Scientist: The target is a carrier domain-containing protein from Micromonospora, possibly just one domain of it, and the binder is an antibody Fv.

Target sequence: MPTRPELESMLTRLWSEKLNVTPIGVEDNFFALGGDSLLAADLLMDLYDRLGVEVDAAVLFLKPTIAELVDEVLAS

Starting heavy chain (HC) and light chain (LC): VH: QVQLVQSGAEVKKPGASVKVSCKAFGYTKRNYLIHWVRQAPGQGLEWVGWIYTREGLTNYAQKFQGRVTMTRDTSISTAYMELSRLRSDDTAVYYCARHIVGGVALGIWGQGTMVTVSS VL: DIQMTQSPSSVSASVGDRVTIACRASESFINGFNWYQQRPGKAPQLLIYALIILVSGVPSRFSGSGSGTDFTLTINSLQPEDFATYYCQQDDIFFFTFGGGTKLEIK

Structure prediction before any mutation:
């Protein structure tokens, strides 16, 4: 399992790629930056491919920041 | 396939409480929401609230605030809804439901639990 | 809170008819819009999500459309199994709002 800084760095890159936005802060809201349910599912599929961690897209609506998603991954 | 199985029908008197269970099969992770939706006889669907199973965080419709408590036991993949100070107009079928994997639409529903409140 | 108003509250129609059910939101929103079908004595079933996407196994005679505050479910060439109650829903991640329902009955 990667460390928090490693997860934050990874997710910052994934968010930037999926949203086509830079810079990305760890407290930025995925949906406020232009994310939607399809991009969320795609992002979370990539996360599963990299780490084997399964997080449902609906949870990202509740926990829409990188910092919060890192909490969800580390709690798995 | 994910499946939600609810506890059996309940008959209660006004002023009592009821606790309905919703057991999830085919999905063992704790990172999902369980919604509760009720339907009085001959009426439409009414959202009661949700619980996030990992943290126990809840969000209730304003109408039910103060009378509903949602809990979960992650060791048995079960969510609960308790409604207190029952009135005759709480007579309804109570459904638990879960969102589809790729969104927030309610794609998986329990079979429903009839709660009858009569004096 | 966003309120969802469905019309009509009931429709009588014959097999083979084209039926349109309307749903109006009290204000614009950017979240998902969904349709559910409920047959008598059964739990609701998700029919359409994200405005236009049919759930796997739902016949192509069903379609969703709409924009702004006005949304429509259309059933082309109505079949006997389509006689049910239909609910629209706006999903805001913190609050879920259903329309009042439209009962579709055999004429």
């Amino acid at each position: 399992m990667p460390t928090r800084p490693e997860l934050e760095s990874m997710l910052t890159r994934l968010w930037s790629e999926k949203l086509n936005v830079t810079p990305i802060g760890v407290e930025d809201n995925f949906f406020a930056l232009g994310g939607d349910s399809l991009l969320a599912a795609d992002l979370l599929m990539d996360l599963y491919d990299r780490l084997g961690v399964e997080v449902d897209a609906a949870v990202l609506f509740l926990k829409p920041t990188i910092a919060e998603l890192v909490d969800e991954v580390l709690a798995s | 396939q994910v499946q939600l199985v609810q506890s059996g029908a309940e008959v209660k008197k006004p002023g009592a409480s009821v606790k309905v269970s919703c057991k999830a099969f085919g999905y063992t992770k704790r990172n999902y929401l369980i919604h509760w939706v009720r339907q009085a006889p001959g009426q439409g669907l009414e959202w009661v609230g949700w619980i996030y199973t990992r943290e126990g965080l809840t969000n209730y419709a304003q109408k039910f605030q103060g009378r509903v408590t949602m809990t979960r036991d992650t060791s048995i993949s079960t969510a609960y809804m308790e409604l207190s100070r029952l009135r005759s107009d709480d007579t309804a079928v109570y459904y638990c439901a879960r969102h589809i994997v790729g969104g927030v639409a309610l794609g998986i529903w329990g079979q429903g639990t009839m709660v009858t409140v009569s004096s | 809170d966003i309120q969802m108003t469905q019309s009509p509250s009931s429709v009588s129609a014959s097999v083979g008819d084209r039926v349109t059910i309307a749903c109006r939101a009290s204000e614009s929103f950017i979240n998902g819009f969904n349709w559910y079908q409920q047959r008598p004595g059964k739990a609701p079933q998700l029919l359409i999500y994200a405005l236009i996407i049919l759930v796997s196994g739902v016949p192509s005679r069903f379609s969703g459309s709409g924009s702004g505050t006005d949304f429509t479910l259309t059933i082309n060439s109505l079949q006997p199994e389509d006689f049910a109650t239909y609910y629209c829903q706006q999903d805001d991640i913190f609050f879920f709002t259903f329309g009042g329902g439209t009962k579709l009955e055999i004429k």

Where does the antibody sit?

Colleague: It covers a largely helical surface, where hydrophobic target residues Ala58, Val59, Phe61 and Leu62 lie alongside charged Asp56, Lys63 and Glu72. Binder residues carry an HC or LC label, and numbering is sequential along each chain. Every structure here, like every gain, loss or neutral effect, is computed rather than measured.

Scientist: What does HC p.Arg54Tyr do in CDR-H2?

Colleague: It ranks lower than the starting design, which remains the incumbent, our best so far. HC Arg54 lies against target Glu72 and Ala75 and forms a salt bridge with the glutamate. Tyrosine cannot supply that charge, but the variant's pose is too uncertain to establish a cause.

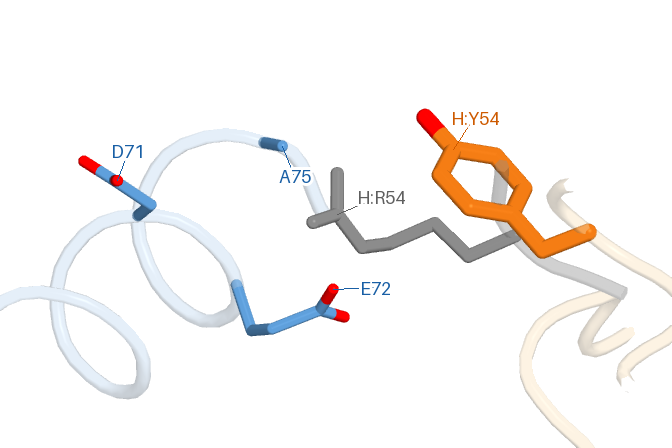
HC p.Arg54Tyr, with the old side chain gray, the new one orange, and target Asp71, Glu72 and Ala75 blue. Throughout, dashed lines are the polar contacts of just the one model drawn; the text goes by what most predictions agree on, which may be fewer bonds.

Scientist: And HC p.Gly102Tyr, in CDR-H3?

Colleague: That mutation is predicted to improve binding and is carried forward. Glycine only grazes target Ser37, Ala41 and Ala57, whereas tyrosine settles against target Ala41, Leu44 and Met45. The ring probably covers a hydrophobic helix face that glycine leaves exposed.

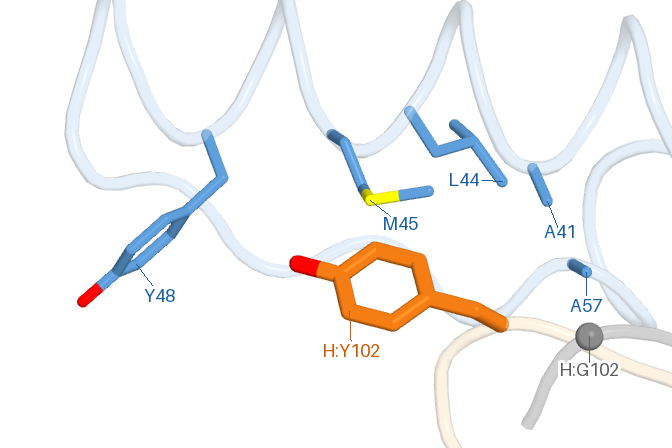
HC p.Gly102Tyr beside target Ala41, Leu44, Met45, Tyr48 and Ala57.

Scientist: What about HC p.His99Ala in the same loop?

Colleague: Predicted binding is weaker, so histidine stays. It rests against target Ala58, while alanine merely brushes target Asp56. HC Val104 also loses its contact with target Phe61, suggesting that histidine helps position the loop.

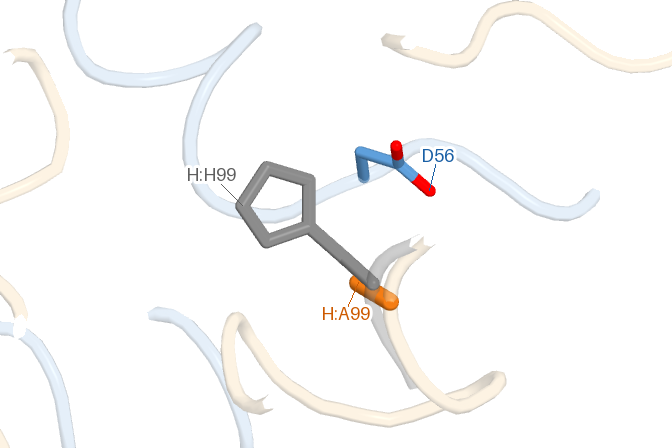
HC p.His99Ala near target Asp56, with the old binder superimposed on the new pose.

Scientist: How does HC p.Arg54Ala/p.Gly103Val fare, changing CDR-H2 and CDR-H3 together?

Colleague: It ranks higher and becomes the incumbent. HC Ala54 gives up the salt bridge to target Glu72, and HC Val103, like the glycine before it, hardly reaches the target. Elsewhere, LC Asn31 gains packing and a hydrogen bond to the backbone at target Ser37, and LC Phe94 meets target Phe61, although HC Tyr52 and HC His99 lose packing against target Val59 and Ala58, respectively. Valine may restrict the loop's flexibility, but neither mutation can be credited separately.

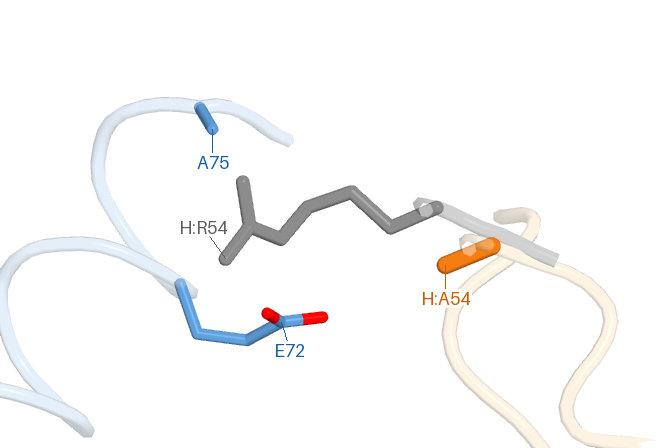
HC p.Arg54Ala with target Glu72 and Ala75.

Scientist: What does HC p.His99Ala do in this background?

Colleague: It ranks far lower and is dropped. Histidine only skims target Ala58 here, and alanine has no stable contact, so the local change explains little. However, LC Asn31 loses its contacts with target Ser37 and Phe61, again suggesting that histidine supports the wider interface.

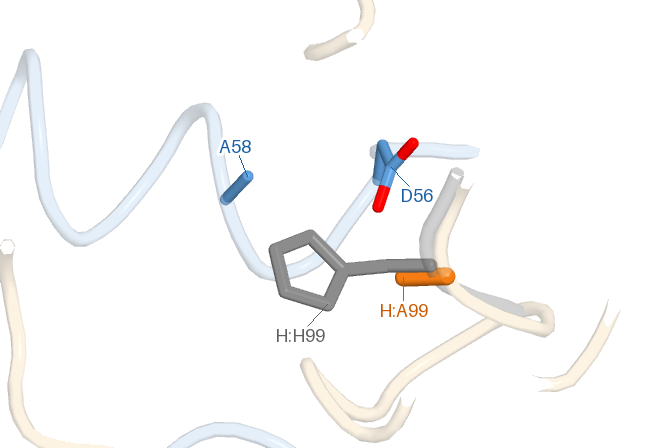
HC p.His99Ala with target Asp56 and Ala58.

Scientist: Suppose HC p.Tyr102Phe removes the tyrosine's hydroxyl?

Colleague: Predicted binding is about the same, and the incumbent keeps tyrosine. Phenylalanine retains target Ala41, Leu44 and Met45 and adds target Tyr48 and Glu54. HC Tyr52 regains target Val59, while LC Phe94 loses target Phe61. The hydroxyl appears dispensable.

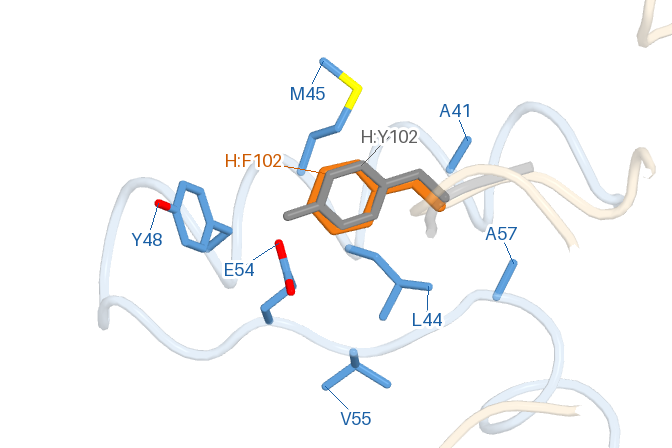
HC p.Tyr102Phe among target Ala41, Leu44, Met45, Tyr48 and Glu54.

Scientist: And HC p.Val103Ile, next door?

Colleague: It ranks about level, so valine stays. Either side chain only brushes target Ala57. HC Tyr52 picks up target Val59 and HC Val104 picks up target Ser37, without a clear benefit.

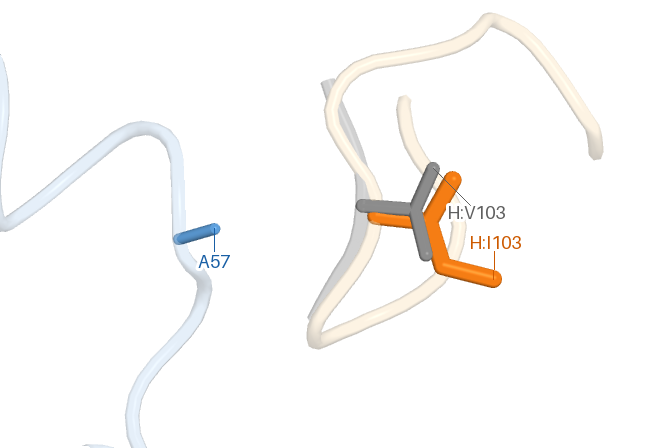
HC p.Val103Ile near target Ala57.

Scientist: What happens with HC p.Asn31Asp/p.Val101Gly, in CDR-H1 and CDR-H3?

Colleague: The pair is predicted to impair binding severely and is not kept. HC Asn31 hydrogen-bonds to target Glu72, whereas aspartate puts a negative charge beside that acid. HC Gly101 keeps the backbone hydrogen bond with target Ala57 but loses valine's packing against target Glu54. HC Lys29 and HC Tyr52 also lose hydrogen bonds, and HC Trp50 leaves target Leu62. Charge repulsion and a looser loop could both contribute.

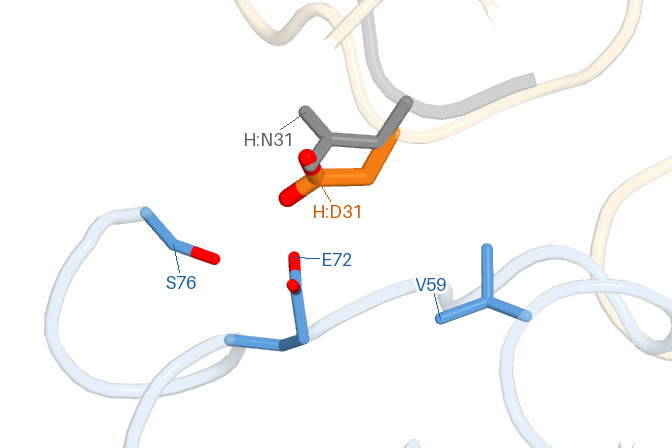
HC p.Asn31Asp with target Val59, Glu72 and Ser76.

Scientist: How about HC p.Lys29Phe in CDR-H1?

Colleague: Predicted binding is stronger, making this the incumbent. Lysine's hydrogen bond to the backbone of target Glu54 disappears, and phenylalanine makes no lasting target contact. Instead, HC Arg30 bonds to the backbone of target Ala75, and HC Asn31 trades target Glu72 for hydrogen bonds to the backbone at target Glu54 and Asp56. The loop may settle more favorably, enough to offset losing the HC Arg98 salt bridge to target Asp56 and the LC Asn31 bond to target Ser37.

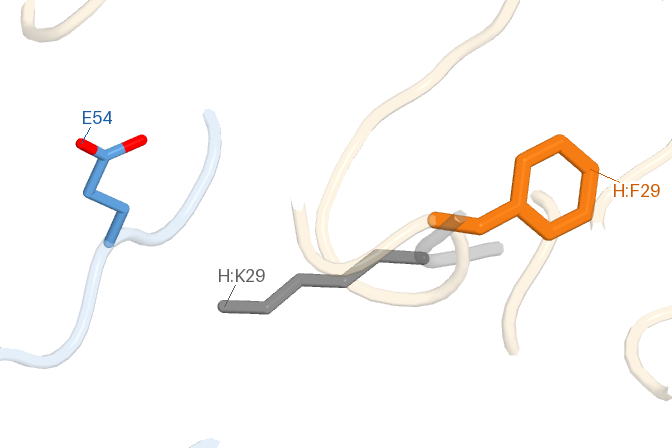
HC p.Lys29Phe with target Glu54.

Scientist: What of HC p.Leu33Phe/p.Tyr102Pro, in CDR-H1 and CDR-H3?

Colleague: That variant ranks lower, and the incumbent stands. HC Leu33 contacts target Ala58 and bonds through its backbone to target Asp56. Phenylalanine loses that bond but spreads over target Asp56, Ala58, Val59 and Leu62. HC Pro102 gains a backbone bond with target Ala57 but misses target Tyr48, which the incumbent's tyrosine now reaches. Despite some gains elsewhere, the newly formed bonds from HC Arg30 and HC Asn31 vanish too. Either mutation could be responsible.

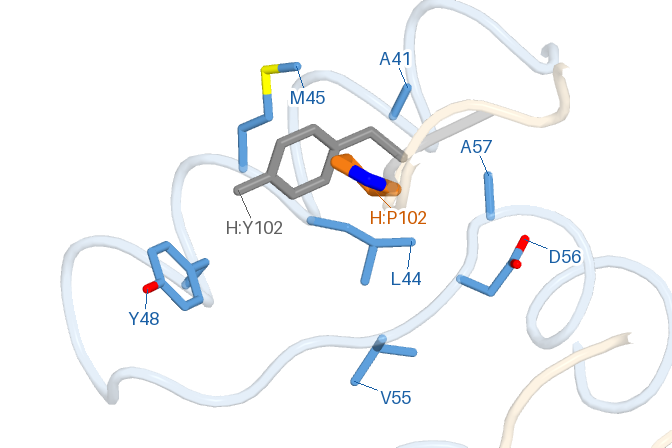
HC p.Tyr102Pro beside target Ala41, Leu44, Met45, Tyr48 and Ala57.

Scientist: And HC p.Tyr102Met alone?

Colleague: It is predicted to impair binding, so tyrosine remains. Both side chains touch target Ala41, Leu44, Met45 and Tyr48, so the contacts do not explain the difference. A rigid ring may fit this face at less cost than a flexible chain.

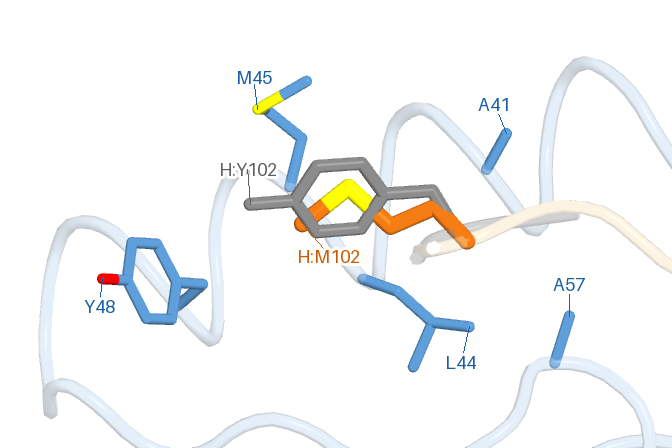
HC p.Tyr102Met with target Ala41, Leu44, Met45, Tyr48 and Ala57.

Scientist: What does LC p.Asn31His do in CDR-L1?

Colleague: Predicted binding is essentially unchanged, and the mutation is not adopted. Asparagine now only grazes target Ser37, while histidine leans on target Phe61. An added contact need not bring a net gain.

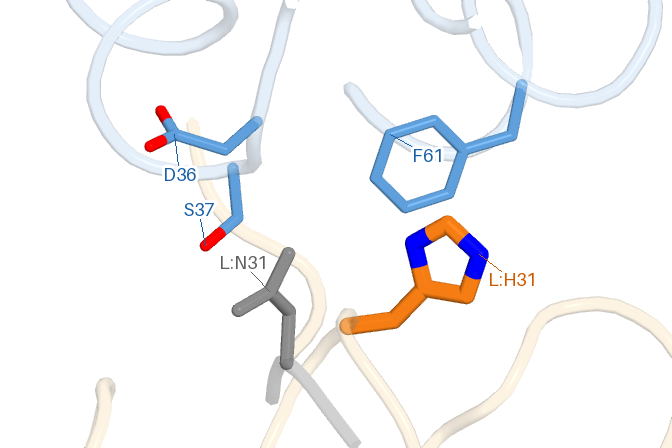
LC p.Asn31His near target Asp36, Ser37 and Phe61.

Scientist: How does HC p.Val103Ile compare with the present incumbent?

Colleague: It again ranks about the same, leaving valine in place. Isoleucine packs against target Ala41, where valine only skims target Ala41 and Ala57. The extra carbon seems tolerated but unneeded.

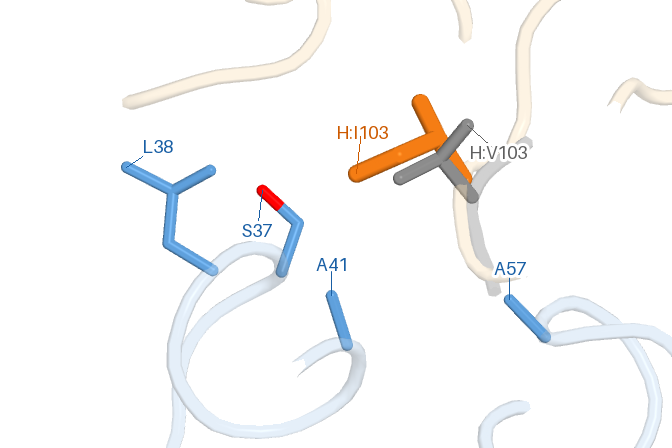
HC p.Val103Ile with target Ser37, Leu38, Ala41 and Ala57.

Scientist: What about HC p.Tyr102Ile?

Colleague: Predicted binding is much weaker, so the incumbent holds. Of tyrosine's partners, isoleucine keeps only target Met45. HC Val104 loses target Phe61 and LC Ile93 loses target Leu62, though HC Leu57 gains the latter. A shorter side chain, branched next to the backbone, probably cannot lie across the helix as the ring does.

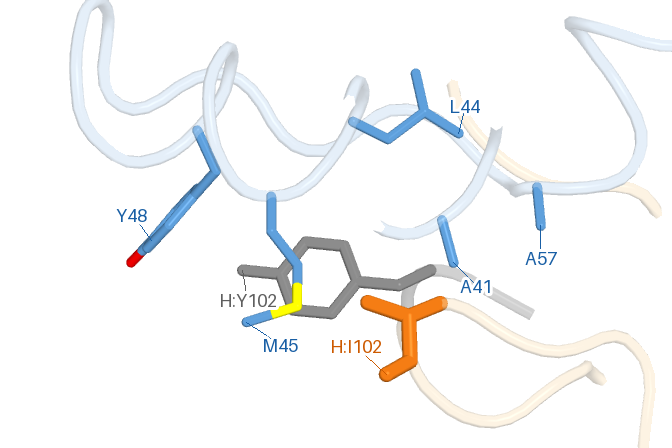
HC p.Tyr102Ile beside target Ala41, Leu44, Met45, Tyr48 and Ala57.

Scientist: And HC p.Ala54Val, back in CDR-H2?

Colleague: It ranks lower, and alanine is retained. Alanine has no persistent target contact, valine just brushes target Glu72, and HC Leu33 gains contact with target Leu62. These changes offer no clear explanation for the drop.

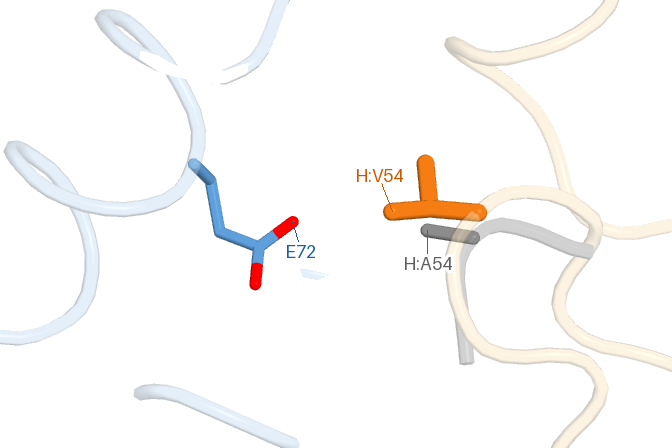
HC p.Ala54Val near target Glu72.

Scientist: How does HC p.Tyr102Val fare?

Colleague: It is predicted to impair binding greatly and is set aside. Valine still meets target Ala41, Leu44 and Met45 but falls short of target Tyr48. Together with isoleucine, it suggests that hydrophobicity is insufficient here without suitable shape and reach.

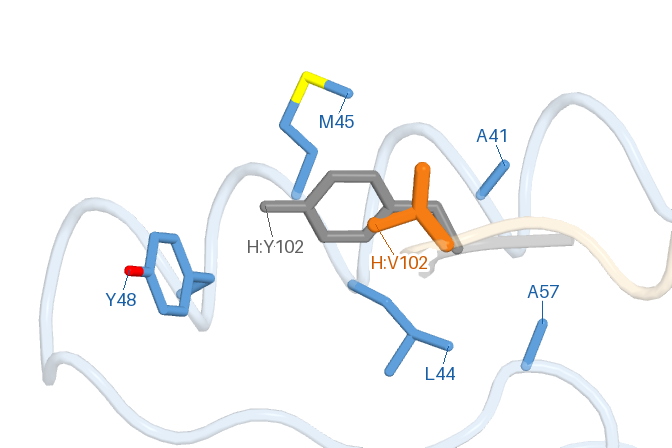
HC p.Tyr102Val with target Ala41, Leu44, Met45, Tyr48 and Ala57.

Scientist: What follows from LC p.Ile93Met in CDR-L3?

Colleague: The ranking hardly moves, so isoleucine stays. Both residues lie against target Ala58, Phe61 and Leu62. This patch apparently accepts either a branched or an unbranched hydrophobic partner.

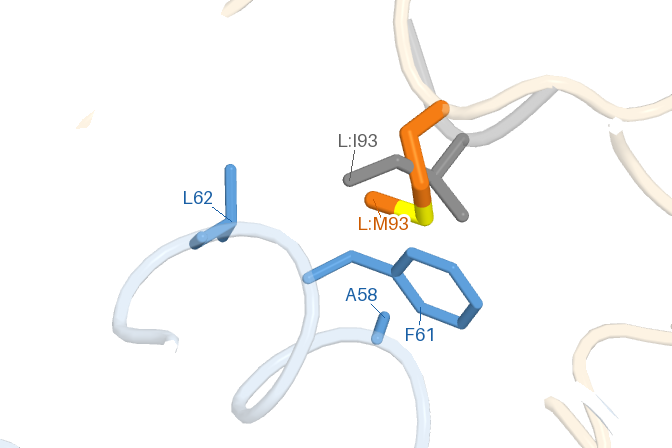
LC p.Ile93Met beside target Ala58, Phe61 and Leu62.

Scientist: And HC p.Leu33Lys/p.Tyr52Ile, in CDR-H1 and CDR-H2?

Colleague: That variant ranks far lower and is not carried forward. In the incumbent, HC Leu33 contacts target Asp56 and Ala58, while HC Tyr52 rests on target Val59 and Glu72 and hydrogen-bonds to the latter. The variant has no reliable pose, so its contacts are unknown. Placing a charge by a hydrophobic patch and removing tyrosine's ring and hydroxyl are both plausible costs, but they cannot be separated.

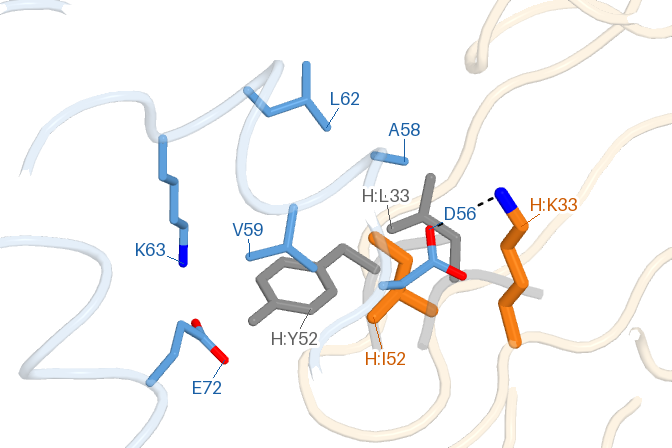
HC p.Leu33Lys/p.Tyr52Ile with target Asp56, Ala58, Val59, Leu62, Lys63 and Glu72.

Scientist: Which design ranks highest overall?

Colleague: The one carrying HC p.Lys29Phe/p.Arg54Ala/p.Gly102Tyr/p.Gly103Val, with LC unchanged. It ranks far higher than the start, and its interface is predicted with confidence.

Its sequences are: VH: QVQLVQSGAEVKKPGASVKVSCKAFGYTFRNYLIHWVRQAPGQGLEWVGWIYTAEGLTNYAQKFQGRVTMTRDTSISTAYMELSRLRSDDTAVYYCARHIVYVVALGIWGQGTMVTVSS VL: DIQMTQSPSSVSASVGDRVTIACRASESFINGFNWYQQRPGKAPQLLIYALIILVSGVPSRFSGSGSGTDFTLTINSLQPEDFATYYCQQDDIFFFTFGGGTKLEIK

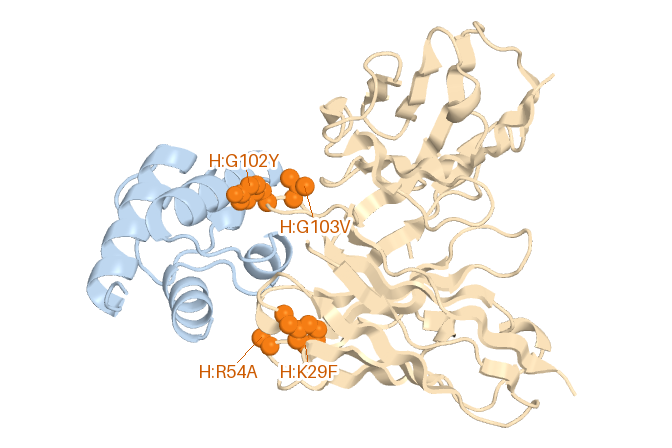
The whole final complex, with the target pale blue, the binder pale orange, and side chains that differ from the start as orange spheres.

Scientist: What does this target want from a binder?

Colleague: The predictions favor an aromatic ring, tyrosine or phenylalanine, at HC 102, lying across target Ala41, Leu44, Met45 and Tyr48. They also favor keeping HC His99, which hydrogen-bonds to target Asp56 in the final model. Hydrophobic side chains from HC Leu33, HC Trp50, HC Val104, LC Ile93 and LC Phe94 cover the patch formed by target Ala58, Phe61 and Leu62, with methionine serving about as well at LC 93.

Around that core, the preferred design supplies hydrogen bonds from HC Tyr52 to target Glu72, and from HC residues 30 to 33 to target Glu54, Asp56 and Ala75. HC Phe29 seems to help indirectly, while HC Ala54 and HC Val103 are supported as a pair.

The predictions argue against alanine at HC 99, tyrosine or valine at HC 54, and methionine or especially isoleucine or valine at HC 102. More tentatively, since these come only in pairs, they disfavor an acid at HC 31 with glycine at HC 101, phenylalanine at HC 33 with proline at HC 102, and lysine at HC 33 with isoleucine at HC 52.